# Reshaping an antibody against a FliG domain protein

Our target is a protein from Bacteriovoracales that contains the C-terminal domain of FliG, a component of the bacterial flagellar motor switch. The site we are looking at spans several helical stretches and the loop at the end of the chain. Our binder is an antibody Fv, made of the variable domains of a heavy chain (HC) and a light chain (LC).

Here is the target: MENNANAENGIFINGKAQIIEMLKFMTAKERATLLKNVRMRNPSLAKELYAESITFETIYSLDQVDLAQIIQFVKGPIMGVALKTAPAEFQRKMLQSCPREYAEEAYTYLTKNLGGNEERDVTRAQKRVSDTIVALNNRGRISL

And here is the starting antibody: VH: EVQLQESGPSLVKPSQTLSLTCSVTGDFSKKEAWSWIRKFPGNKLEYMGYISHDGDADYHPSLKSRISITRDTSKNQHYLQLSSVTTEDTATYYCANSKLAYWGEGTLVTVSA VL: DIVLTQSPATLSVTPGDSVSLSCRASQSVGNLLHWYQQKSHESPRLLIKYASQSVSGIPSRFSGSGSGTDFTLSINSVETEDFGMYFCQQEDLETTTFGGGTKLEIK

The target's helices present Arg39, Lys47 and Tyr50, then Gln69, Gln72 and Phe73, then several residues from Thr132 to Arg139. Its loop adds Gly140, Arg141, Ser143 and Leu144. Numbering runs sequentially along each chain and follows no antibody convention.

All the structures and binding outcomes here are computed, not measured. Each mutant is built on, and compared with, the best design so far, which we call the template.

## Leucine in place of HC Asp54

We begin with leucine in place of HC Asp54, and the predicted consequence for complex formation is a gain. In CDR-H2, the aspartate has no steady partner. The leucine rests against target Tyr50, and its backbone hydrogen-bonds to target Arg39. Elsewhere, LC Tyr50 gains a hydrogen bond to target Arg141.

A nonpolar side chain plausibly suits an aromatic neighbour better than a carboxylate, which prefers to stay in water. This mutant becomes the template.

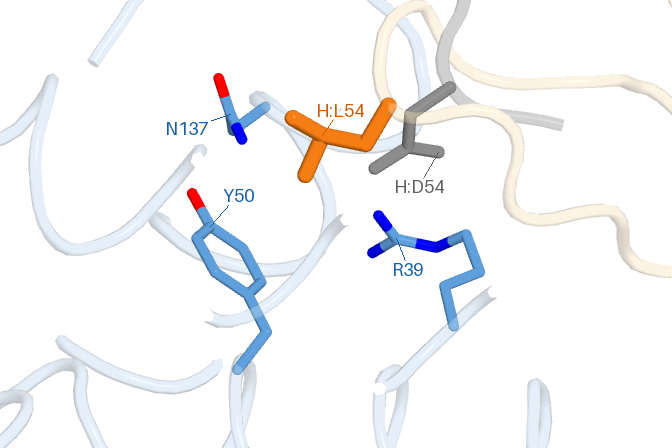
Leucine in place of HC Asp54, with the old side chain gray, the new one orange, and target Arg39, Tyr50 and Asn137 blue. Dashes in these pictures mark polar contacts in a single prediction; the text goes by what most predictions agree on, which may be fewer bonds.

## Asparagine in place of LC Leu32

Engineered into the template, asparagine in place of LC Leu32 is predicted to roughly preserve binding. Both side chains lie against target Phe73 from CDR-L1. They are similar in size, so this contact apparently tolerates a polar amide without rewarding it. We keep the leucine.

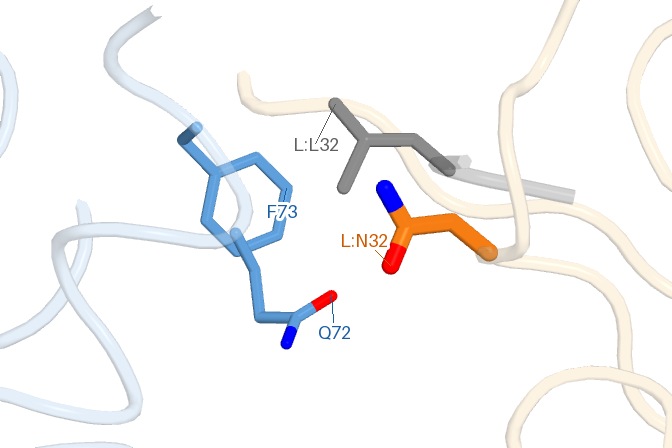
Asparagine in place of LC Leu32, with target Gln72 and Phe73.

## Glutamine in place of HC Ala33, tryptophan in place of HC Ser98

With glutamine in place of HC Ala33 and tryptophan in place of HC Ser98, the antibody is expected to hold on far more loosely than the template does. In the template, both residues meet target Arg139: the alanine in CDR-H1 sits against it, and the serine in CDR-H3 hydrogen-bonds to its backbone.

The mutant cannot be placed reliably on the target. Crowding around that arginine is a reasonable guess, but we cannot tell which swap is responsible. Neither is kept.

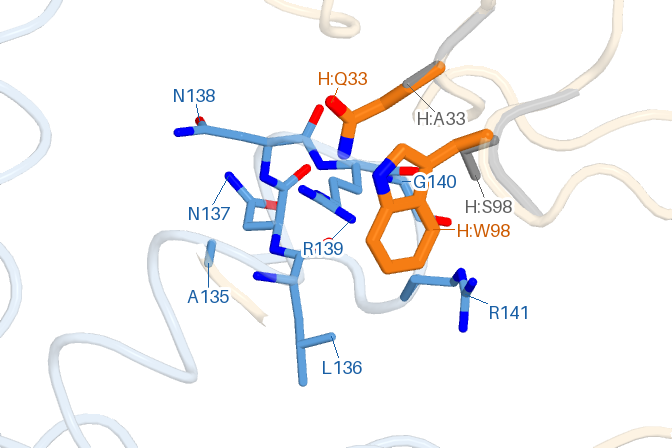
Glutamine in place of HC Ala33 and tryptophan in place of HC Ser98, laid onto the template's pose beside target residues Ala135 through Arg141.

## Phenylalanine in place of LC Glu91 and LC Leu93

With phenylalanine in place of both LC Glu91 and LC Leu93, the antibody is predicted to bind far less avidly. In CDR-L3, the glutamate touches target Phe73 and forms a salt bridge with target Arg141, while the leucine nestles among target Phe73, Ala135 and Leu136.

No convincing complex emerges for the mutant. The swaps remove a charge and add bulk, and either effect could matter. The template stays.

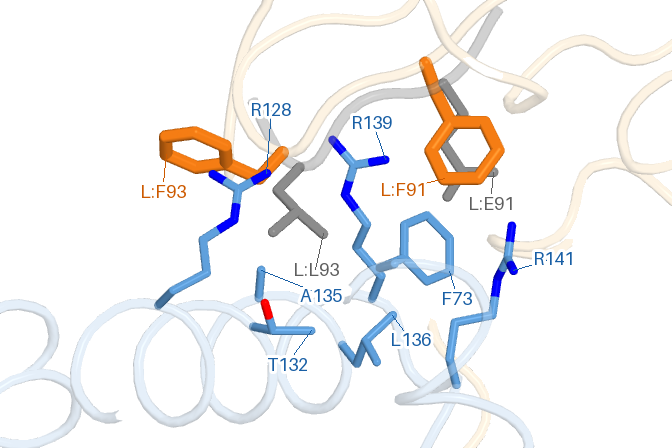
Phenylalanine in place of LC Glu91 and LC Leu93, laid onto the template's pose, with target residues including Phe73, Ala135, Leu136 and Arg141.

## Arginine in place of LC Glu91

Taken alone, arginine in place of LC Glu91 gives far weaker predicted binding than the template. We have no dependable structure of this complex, but the swap puts a positive charge where the glutamate pairs with target Arg141. Repulsion is a likely contributor, as is the extra length. We keep the glutamate.

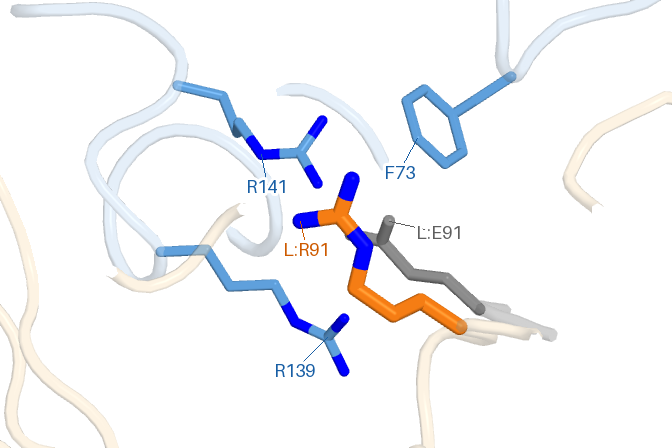
Arginine in place of LC Glu91, laid onto the template's pose, with target Phe73, Arg139 and Arg141.

## Glutamine in place of LC Glu91

Glutamine in place of LC Glu91 leaves the antibody binding far less tightly, according to the prediction. Its position on the target is again uncertain, yet this comparison is more informative. Glutamine has nearly the shape of glutamate but cannot form the salt bridge to target Arg141. We can infer that the negative charge itself matters, which also fits the arginine and phenylalanine mutants. The glutamate stays.

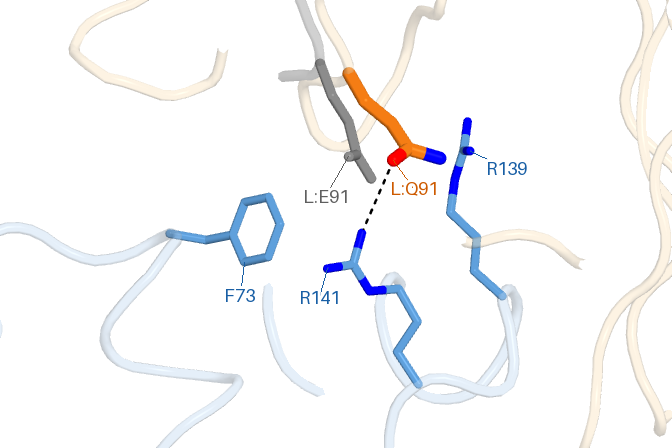
Glutamine in place of LC Glu91, with target Phe73, Arg139 and Arg141.

## Glutamate in place of HC Ala57, tryptophan in place of LC Glu91

Now we put glutamate in place of HC Ala57 and tryptophan in place of LC Glu91, and the computed consequence for binding is a large loss. In the template, the alanine's backbone, in CDR-H2, hydrogen-bonds to target Lys47. The mutant gives us no trustworthy contacts to compare.

Losing the salt bridge to target Arg141 could be explanation enough, so we cannot judge the HC swap by itself. Both are set aside.

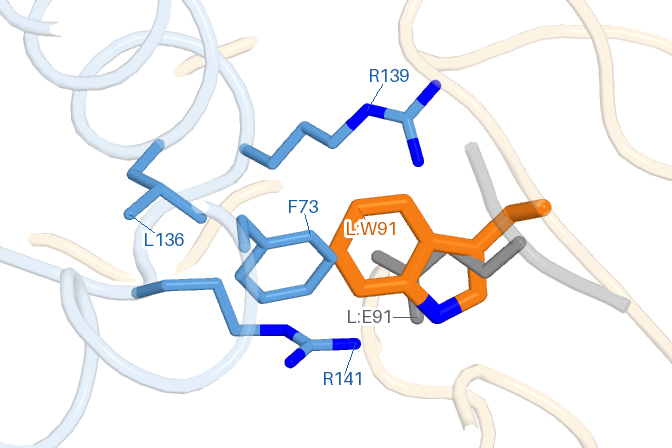
Tryptophan in place of LC Glu91, laid onto the template's pose, with target Phe73, Leu136, Arg139 and Arg141.

## Glutamate in place of HC Gly55, isoleucine in place of HC Ser98

Built into the template, glutamate in place of HC Gly55 and isoleucine in place of HC Ser98 loosen the modelled binding. The glycine, in CDR-H2, only grazes target Arg39, while the serine hydrogen-bonds to the backbone of target Arg139.

How the mutant would sit is unclear. Isoleucine is bulkier than serine and lacks its hydroxyl, and replacing glycine may strain a loop, so either swap could be at fault. We take neither forward.

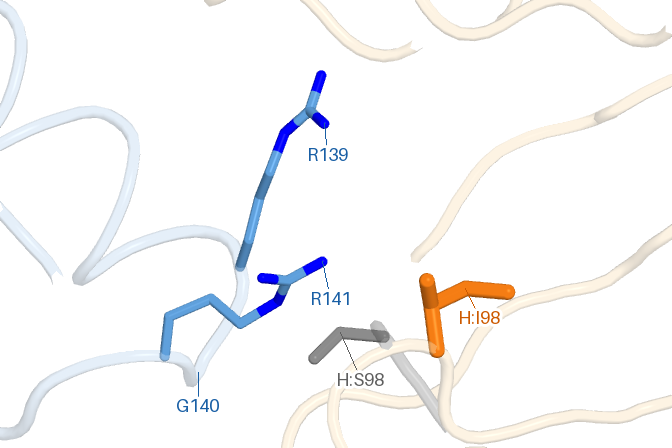
Isoleucine in place of HC Ser98, laid onto the template's pose, with target Arg139, Gly140 and Arg141.

## Threonine in place of LC Asp92

After we put threonine in place of LC Asp92, the antibody is predicted to hold on far more tightly than the template does. The aspartate, in CDR-L3, only brushes target Arg139, whereas the threonine hydrogen-bonds to it through its own backbone. LC Tyr50 also settles against target Phe73 as LC Leu93 leaves it, and LC Gln53 gains a hydrogen bond to target Gln72.

Because threonine's bond uses the backbone, the benefit may come from how the loop sits. This mutant is our new template.

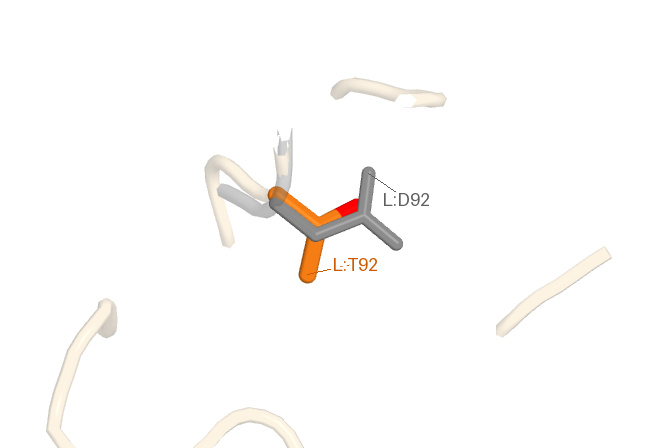
Threonine in place of LC Asp92, with no target residue near enough to draw.

## Glutamate in place of HC Lys99

With glutamate in place of HC Lys99, the antibody is expected to bind much as before. The lysine, in CDR-H3, hydrogen-bonds to the backbone of target Gly140 and leans on target Arg141. The glutamate keeps only the latter contact, with no salt bridge.

HC Ser98 gains hydrogen bonds to target Arg139 and Arg141, but LC Tyr50 loses its bonds to target Gln69 and Arg141, and HC Lys31 leaves target Ser143. These changes seem to cancel, and we keep the lysine.

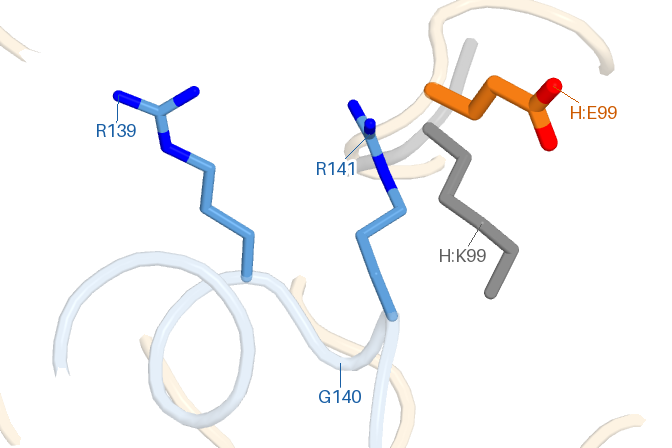
Glutamate in place of HC Lys99, with target Arg139, Gly140 and Arg141.

## Aspartate in place of LC Glu94

On its own, aspartate in place of LC Glu94 lowers the predicted affinity. This CDR-L3 swap keeps the charge and shortens the side chain, and either residue just skims target Arg139. HC Ser98 gains a hydrogen bond to that arginine's backbone, and LC Leu93 returns to target Phe73. The contacts do not explain the loss. The template is unchanged.

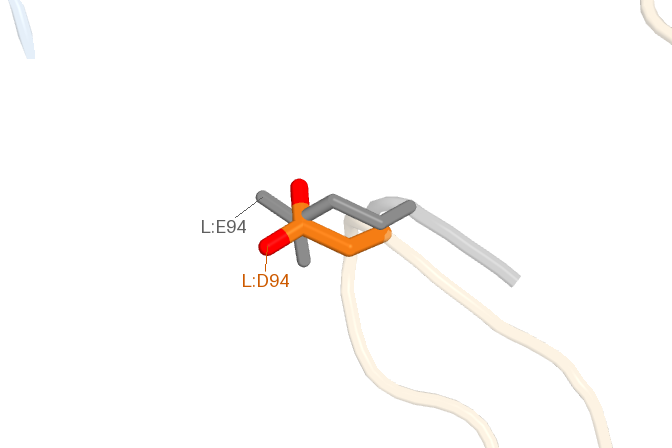
Aspartate in place of LC Glu94, with no target residue near enough to draw.

## Leucine in place of LC Gln53

Leucine in place of LC Gln53 is computed to leave the antibody binding less tightly. The glutamine, in CDR-L2, hydrogen-bonds to target Gln72, while leucine finds no lasting contact. Nearby, LC Tyr50 loses its hold on target Gln69 and Phe73.

HC Ser98 and LC Leu93 gain the same contacts as in the previous mutant, apparently without compensating. This polar patch seems to favor a hydrogen-bonding partner, and we keep the glutamine.

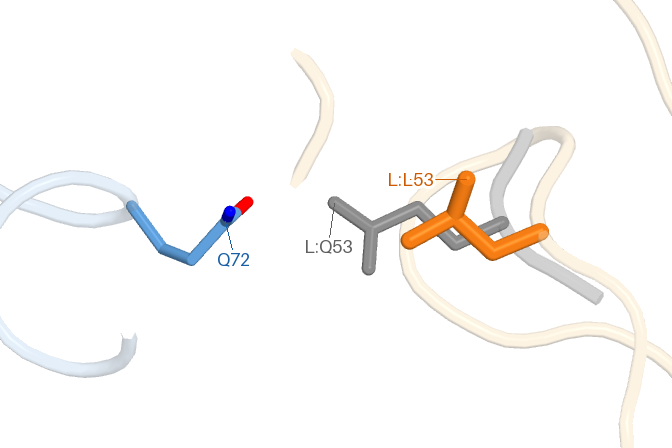
Leucine in place of LC Gln53, with target Gln72.

## Alanine in place of HC Ser52

For alanine in place of HC Ser52, the predicted effect on complex formation is a large loss. Both residues touch target Asn138, but further along CDR-H2, HC Leu54 lets go of target Arg39 and Tyr50, and HC Ala57 loses its backbone bond to target Lys47. HC Ser98 and LC Leu93 make the same gains again.

Alanine lacks only the hydroxyl, so that group may hold the loop in shape for its neighbours. The serine stays.

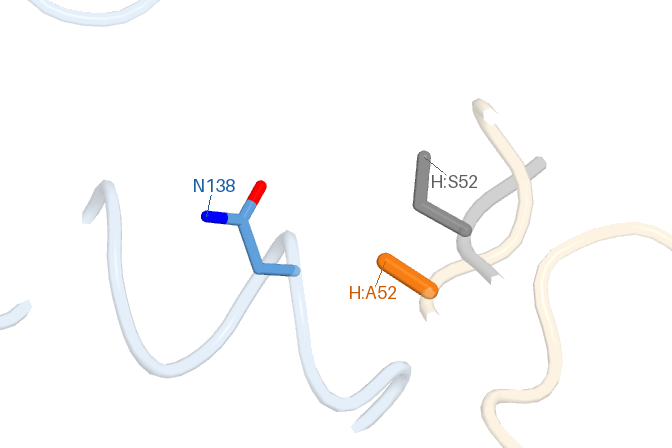
Alanine in place of HC Ser52, with target Asn138.

## Glutamine in place of LC Asn31, serine in place of LC Thr95

Introduced together, glutamine in place of LC Asn31 and serine in place of LC Thr95 tighten the predicted binding. The asparagine, in CDR-L1, hardly reaches target Gln72, and the glutamine has no steady contact. Neither does the threonine or its replacement in CDR-L3.

Elsewhere, LC Glu91 now lies against target Arg139. That suggests an indirect adjustment, which we cannot assign to either swap. Both are carried forward.

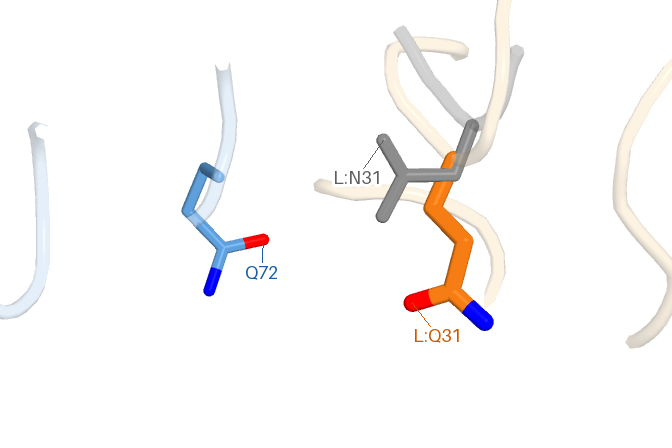
Glutamine in place of LC Asn31, with target Gln72.

## The resulting antibody and what the target wants

Our best design combines HC Leu54 with LC Gln31, Thr92 and Ser95, and is predicted to bind far more tightly than the starting antibody.

Here is its sequence: VH: EVQLQESGPSLVKPSQTLSLTCSVTGDFSKKEAWSWIRKFPGNKLEYMGYISHLGDADYHPSLKSRISITRDTSKNQHYLQLSSVTTEDTATYYCANSKLAYWGEGTLVTVSA VL: DIVLTQSPATLSVTPGDSVSLSCRASQSVGQLLHWYQQKSHESPRLLIKYASQSVSGIPSRFSGSGSGTDFTLSINSVETEDFGMYFCQQETLESTTFGGGTKLEIK

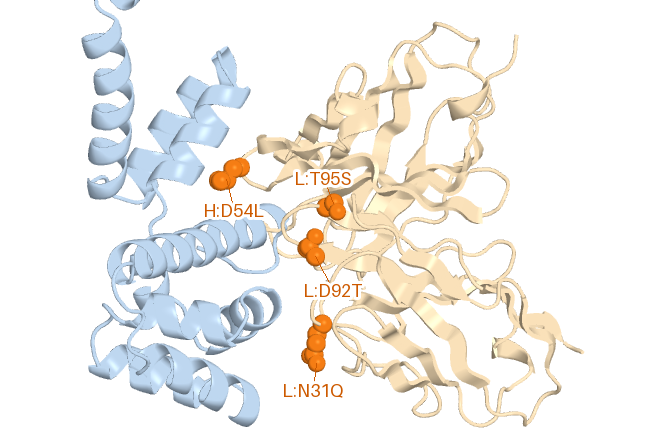
The whole final complex, with the target pale blue, the antibody pale orange, and side chains that differ from the start as orange spheres.

The predictions favor a binder organized around target Arg139 and Arg141. LC Glu91 forms salt bridges with both in the final model, and every mutant lacking it fares far worse. Yet acid is not favored everywhere: threonine outdoes aspartate at LC position 92, and glutamate adds nothing at HC position 99. Keeping HC Ala33 and Ser98 small beside target Arg139 looks prudent, though that evidence comes only from paired swaps.

Around this centre, the predictions favor nonpolar HC Leu54 against target Tyr50, with the hydroxyl of HC Ser52 probably supporting its loop. LC Tyr50 covers target Gln69, Gln72 and Phe73, and polar LC Gln53 is preferred to leucine, although its own hydrogen bond is not seen in the final model.

What we should avoid, on these predictions, is neutralizing or reversing LC Glu91, shortening LC Glu94, stripping the polar groups from HC Ser52 or LC Gln53, and crowding target Arg139 with bulky side chains.